# Mutating a minibinder against a ribonuclease P protein

The target was the ribonuclease P protein component from Candidatus Woesebacteria, and the binder was a helical minibinder of 78 residues.

Target sequence: MLPHRYSLAQEREFARVKKEGKTLQSESFGASFIYEGENIPSRFGFIVSNKISKLAVERNRIKRAMKEGVRGMLEKVDFGFLAVFFAKPTATKRTGEEITNEVKEVITKII

Starting binder: SEEIEELRRLYEKVMAAASPEMREVLLSVIKDILKNPEESEESEENREDLILLSMYMGPKSELVERFIRLLREVAREQ

The starting design met the target mainly through its second and third helices. Binder V25, S28, V29, D32, E45 and D49 surrounded K51 in a target loop, with D32, E45 and D49 forming salt bridges to it. Binder I51, L52 and M55 covered a hydrophobic patch that included target F14, I47, V84 and F86. Nearby, binder Y56 rested against target K88, while R47 and E65 paired with target E11 and K18, respectively.

All structures and effects on binding described here were computed, not measured. Each mutant was built on and compared with the template, meaning the leading design at that point. Mutations always refer to the binder.

## D49E

With D49E, binding was expected to decrease relative to the template. In helix 3, binder D49 had hydrogen-bonded to target S49 and formed a salt bridge with target K51. The mutant could not be placed reliably on the target. Glutamate preserves the charge but adds a methylene, so its extra length may have been a poor fit beside this loop.

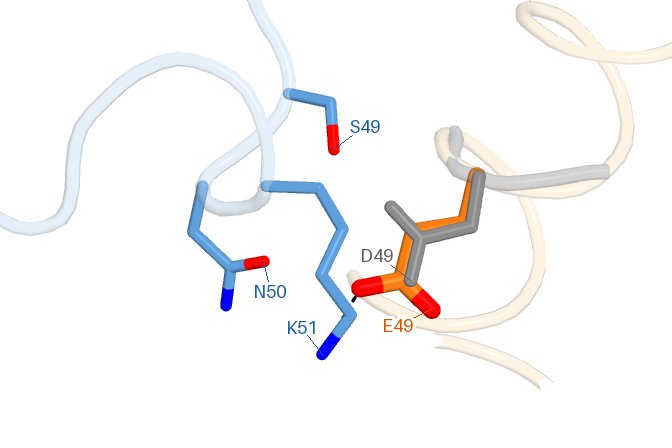
D49E beside target S49, N50 and K51, with the old side chain in gray, the new one in orange and target residues in blue. Here and below, any dashes link polar atoms that lie close in one sampled model; a bond that most other predictions lack is treated as absent in the text.

## L52V

As a result of L52V, predicted affinity was neither gained nor lost. Binder L52 had leaned on target F86, whereas the shorter valine touched target I47. Trading one hydrophobic contact for another apparently cost little, but the template kept leucine.

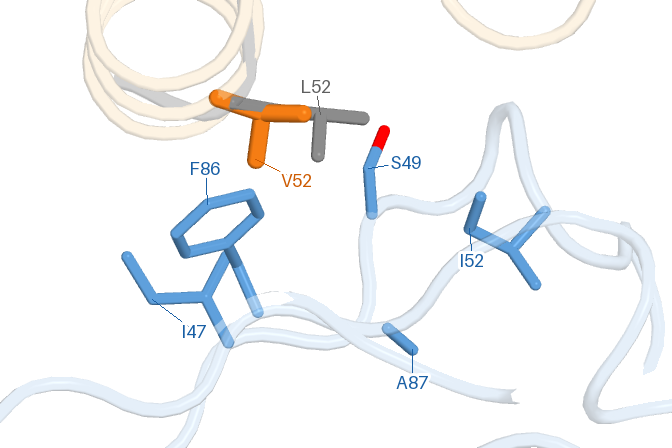
L52V with target I47, S49, I52, F86 and A87.

## D32E

With D32E, the binder was predicted to hold the target less avidly. Binder D32, in helix 2, had lain against target K51 and paired with its charge. No dependable pose emerged for the glutamate mutant. As at position 49, charge alone was not enough, perhaps because a salt bridge also depends on where the carboxylate sits.

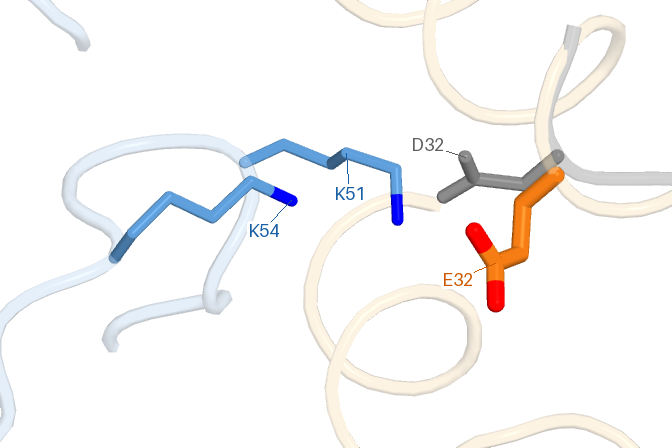
D32E near target K51 and K54, with the mutant laid onto the template's pose.

## I51Y

I51Y, in helix 3, favored binding in the prediction. Isoleucine had touched target F14 and I47. Tyrosine kept both and also reached target K18, V84 and F86. Its broad ring probably covered more of the hydrophobic patch, including the aliphatic stem of the lysine. This mutant became the template.

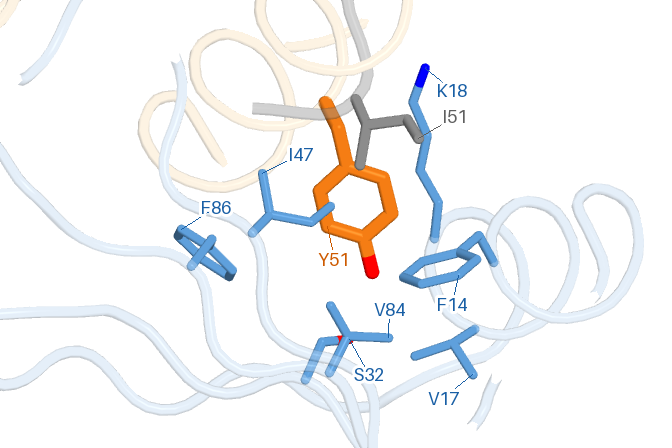
I51Y among target F14, V17, K18, S32, I47, V84 and F86.

## S28V, D49T and Y56Q

With S28V, D49T and Y56Q together, predicted binding went up sharply. Binder V28 touched target K51 as serine had, but with a more hydrophobic surface. Binder T49 kept the hydrogen bond to target S49 and the contact with K51, without the salt bridge. Binder Q56 gave up the tyrosine's contact with target K88, instead hydrogen-bonding to target Q25 and resting on F86.

Elsewhere, binder E21 gained hydrogen bonds to target T90, and binder E24 met target P89. Binder V25 lost its contact with target K51, and binder E45 lost its polar links to target N50 and K51. This comparison could not apportion the credit, and all three mutations entered the template.

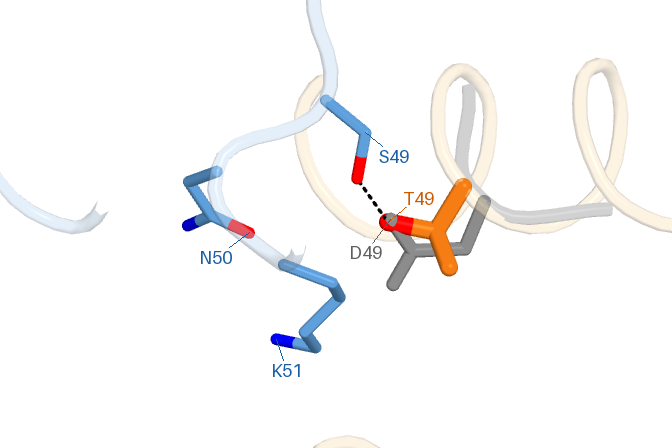
D49T beside target S49, N50 and K51.

## S54D

Once S54D was introduced, binding was expected to increase. Binder S54 already touched target K18, and aspartate added a salt bridge to that contact. Placing a negative charge beside the lysine probably explained the gain, although binder L52 also picked up a contact with target I52. The template now included D54.

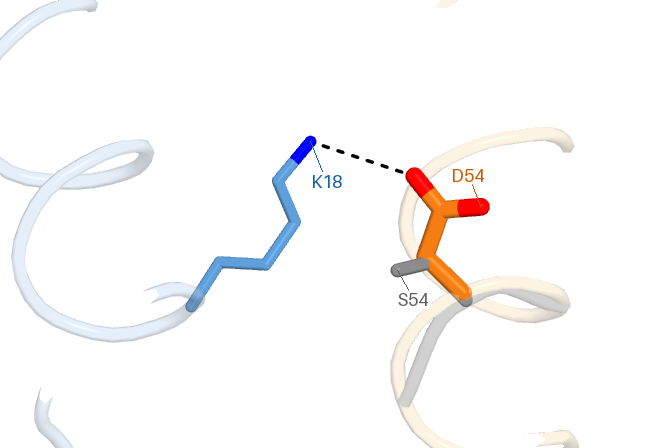
S54D beside target K18.

## R47M

R47M led to a loss of predicted affinity. Both the arginine and the methionine only grazed target E11, so direct contacts explained little, though removing a positive charge near a glutamate may have mattered. Farther away, binder E21 lost a salt bridge with target K88, and binder L52 parted from target F86.

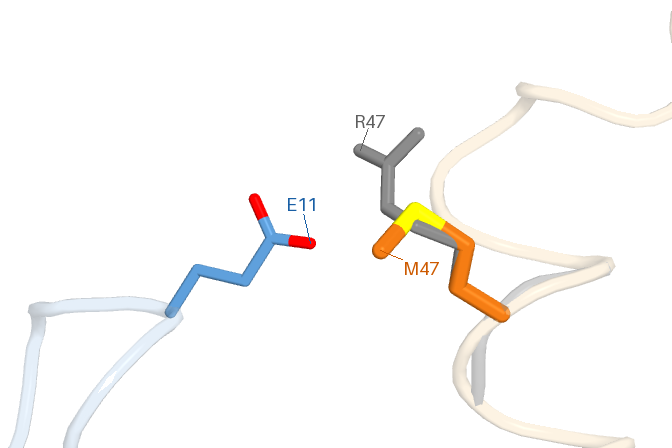
R47M near target E11.

## V28S, M55F and Q56Y

With V28S, M55F and Q56Y, the binder was predicted to bind far less avidly. Binder S28 still touched target K51. Binder F55 kept methionine's contact with target F86 but left K18 for target T23, G30, A31 and S32. Binder Y56 exchanged the hydrogen bond to target Q25 for backbone bonds at target G30 and F86, and also touched K88.

Meanwhile, binder E21 lost its links to target K88 and the T90 backbone, and binder E24 left target P89. The new rings may have shifted the binder, but no single mutation could be blamed from this mutant.

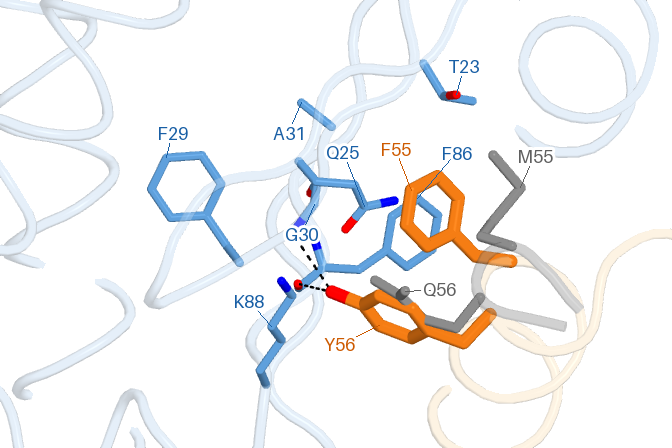
M55F and Q56Y with target T23, Q25, F29, G30, A31, F86 and K88.

## E48Y, Y51V and Q56I

Together, E48Y, Y51V and Q56I strongly disfavored predicted binding. In the template, binder E48 lay against target I47, binder Y51 covered the hydrophobic patch and hydrogen-bonded to the target F14 backbone, and binder Q56 bonded to target Q25. Valine and isoleucine side chains cannot make such bonds, and tyrosine added bulk at position 48. The mutant's placement was too uncertain to tell which change mattered.

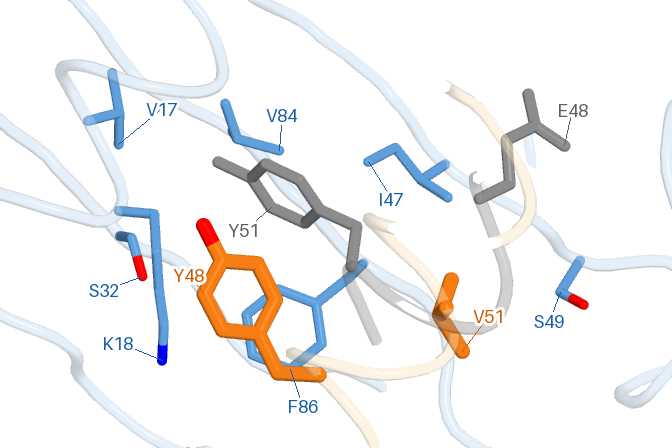
Y51V and E48Y with target V17, K18, S32, I47, S49, V84 and F86.

## E48A

For E48A, computed binding fell steeply. Glutamate had lain against target I47, whereas alanine only brushed target I47 and S49. Binder E45 gained a hydrogen bond to the target N50 backbone, but binder E21 lost its salt bridge with target K88. A charged residue can also contribute through its carbon stem, and alanine was probably too short to replace that packing.

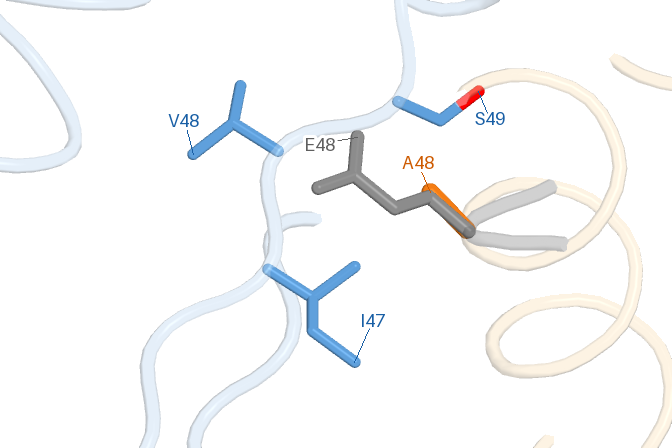
E48A beside target I47, V48 and S49.

## T49D

With T49D, binding was expected to decrease greatly. Binder T49 had hydrogen-bonded to target S49 and touched target K51, and restoring the original aspartate left the binding pose unresolved. This suggested that threonine had contributed to the earlier triple mutant's gain. A compact, neutral hydrogen-bonding group seemed to suit this template better than an acid, despite the neighboring lysine.

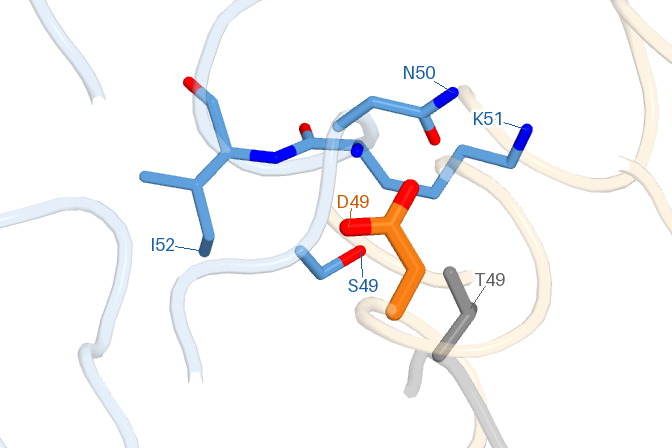
T49D near target S49, N50, K51 and I52, with the mutant laid onto the template's pose.

## E21H

As a result of E21H, much predicted affinity was lost. In helix 2, binder E21 had formed a salt bridge with target K88, touched P89 and hydrogen-bonded to T90, including its backbone. Histidine merely rested against target P89 and T90. The carboxylate's polar interactions were probably what made this position valuable.

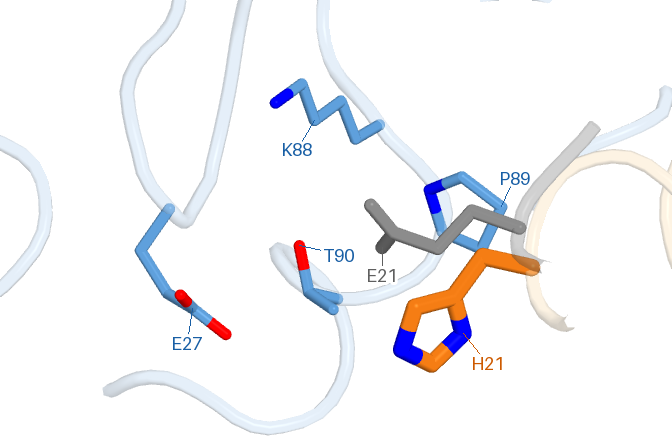
E21H with target E27, K88, P89 and T90.

## E45W

With E45W, the modelled binder held the target much less avidly. Binder E45 had touched target N50, but tryptophan found no consistent partner. New contacts from binder Y51 to target F86 and from binder M55 to target T23 did not compensate. The large ring may have been ill suited to this polar edge, though the contacts did not explain the size of the drop.

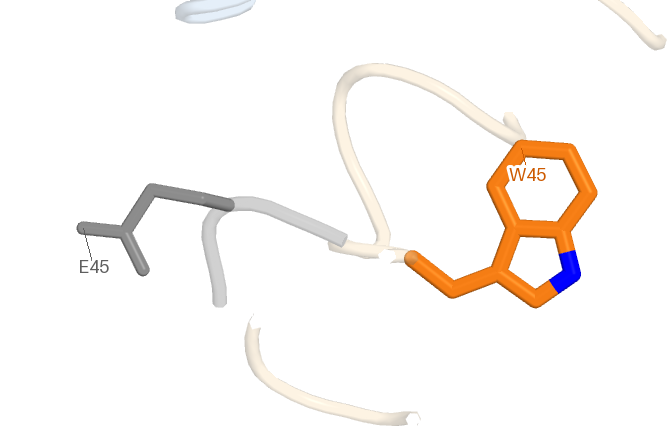
E45W with the template laid onto the mutant's pose, and no target residue close enough to be drawn.

## V25A

V25A, in helix 2, heavily disfavored binding in the prediction. In the template, valine lay against both target K51 and P89. The alanine mutant had no trustworthy pose, so its contacts were unknown. Removing two methyl groups plausibly left a gap between those target residues.

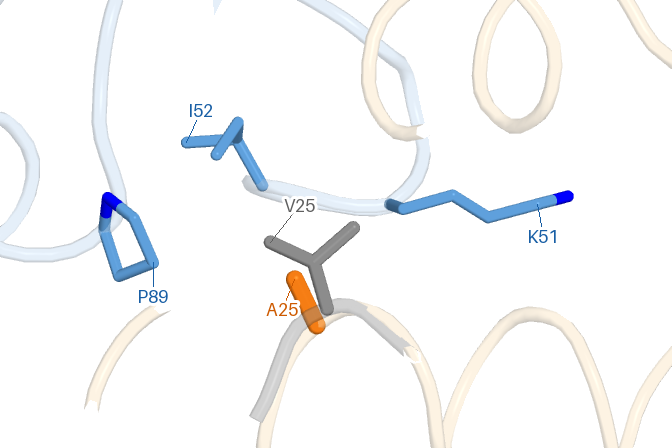
V25A near target K51, I52 and P89, with the mutant laid onto the template's pose.

## Y51L

For Y51L, predicted binding went down. Leucine still touched target F14 and I47, but lacked tyrosine's contacts with target K18 and V84 and its hydrogen bond to the F14 backbone. Binder M55 gained target V17, while binder E21 lost its bond to the target T90 backbone. Hydrophobicity alone apparently could not replace the ring and its hydroxyl.

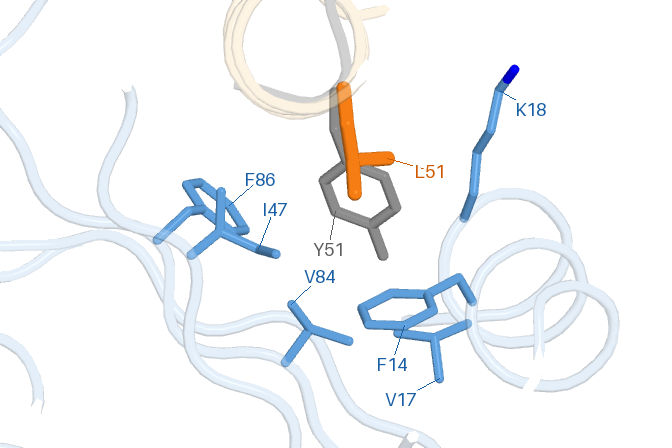
Y51L among target F14, V17, K18, I47, V84 and F86.

## E21D, E24Q and E45K

Once E21D, E24Q and E45K were combined, binding was expected to decrease substantially. Binder D21 still touched target K88 and P89 and hydrogen-bonded to T90, but the salt bridge and backbone bond were gone. Binder Q24 stayed on target P89, and binder K45 on target N50. Aspartate's shorter reach was one possible cause, and a new positive charge near the target's lysine-bearing loop was another.

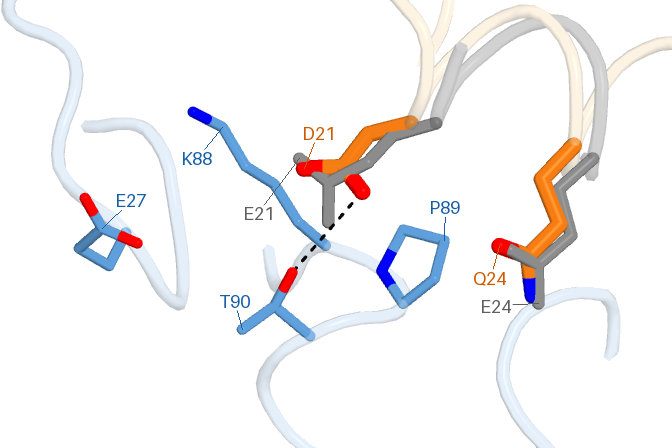
E21D and E24Q with target E27, K88, P89 and T90.

## Y51I

Y51I brought a large loss of predicted affinity. The original isoleucine reached only target F14 and I47, giving up target K18, V84 and the backbone hydrogen bond. Binder M55 again gained target V17, and binder E21 no longer hydrogen-bonded to target T90. Like the leucine mutant, this pointed to the value of tyrosine's reach and hydroxyl.

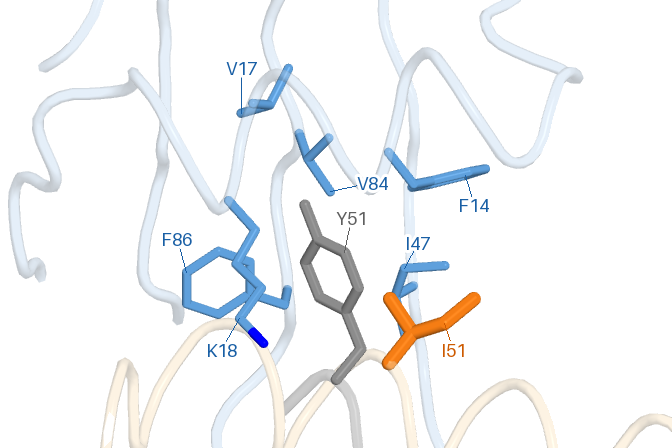
Y51I among target F14, V17, K18, I47, V84 and F86.

## Q56Y

With Q56Y alone, the binder was expected to bind far less avidly. Tyrosine hydrogen-bonded to the backbone of target G30 and F86 and lay against F86 and K88. However, glutamine's bond to target Q25 disappeared, as did binder E21's bond to the target T90 backbone. The ring may have disturbed the fit nearby, so a richer set of local contacts did not mean a better design.

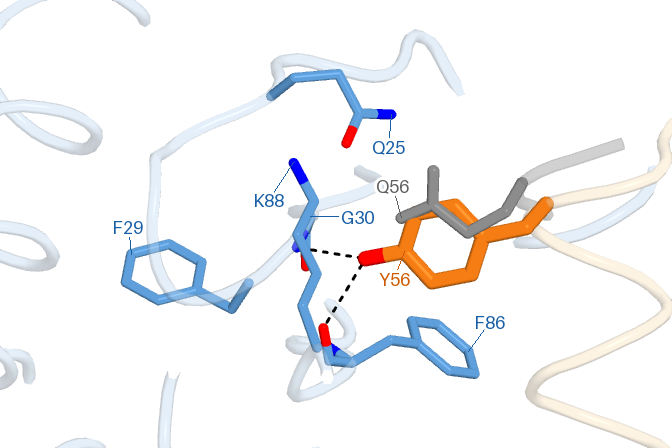
Q56Y with target Q25, F29, G30, F86 and K88.

## E24Q

E24Q had an essentially neutral influence on predicted binding. Glutamine touched target P89 just as glutamate had, suggesting that charge mattered little here. The loss seen with E21D, E24Q and E45K therefore probably arose from the other mutations or from their combination. The template kept E24.

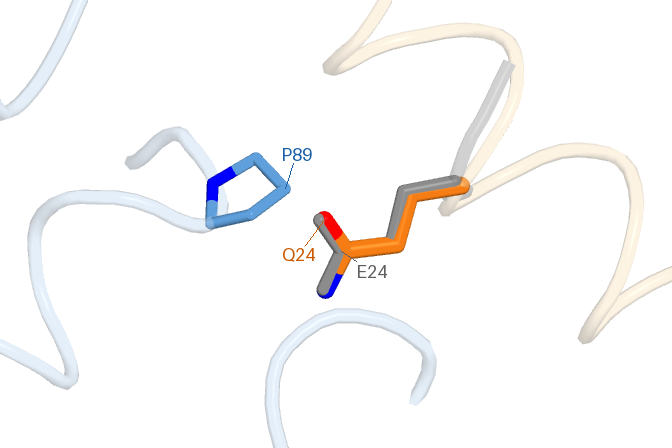
E24Q beside target P89.

## The resulting design

The best design was the template reached with S54D, carrying S28V, D49T, I51Y, S54D and Y56Q. Its interface was modelled with confidence, and it was predicted to bind far better than the starting design.

Final binder: SEEIEELRRLYEKVMAAASPEMREVLLVVIKDILKNPEESEESEENRETLYLLDMQMGPKSELVERFIRLLREVAREQ

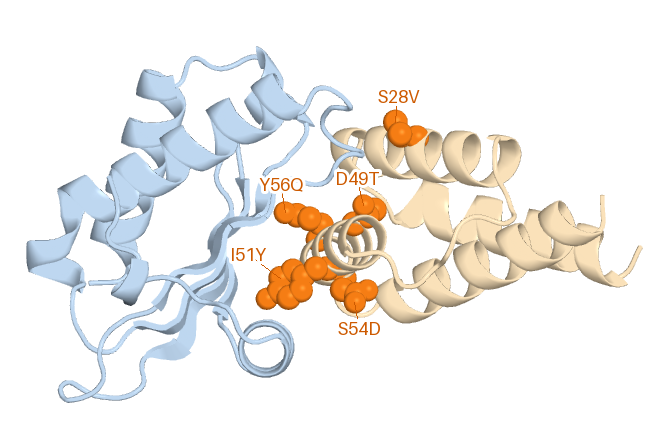
The whole final complex, with the target in pale blue, the binder in pale orange and side chains that differ from the start as orange spheres.

## What this target wants from a binder

On the hydrophobic patch, the predictions favored tyrosine at binder position 51, spanning target F14, K18, I47 and V84 and bonding to the F14 backbone. Binder L52 and M55 covered target F86, with valine tolerated at 52 in the starting design. Binder E48 supplied the length to lie against target I47.

Around target K51, the favored design offered hydrophobic contact from binder V25, V28 and V29, a short acid at 32, and threonine at 49 bonding to target S49. At the edges, the predictions favored binder E21 for target K88 and T90, D54 for target K18, and Q56 for target Q25. Binder position 24 accepted either glutamate or glutamine.

The predictions argued against alanine at binder position 25 or 48, glutamate at 32, an acid at 49, and leucine or isoleucine at 51. They also disfavored histidine at 21, tryptophan at 45, methionine at 47 and tyrosine at 56. Overall, they favored side chains whose length and polarity fitted their own site while preserving contacts elsewhere in the interface.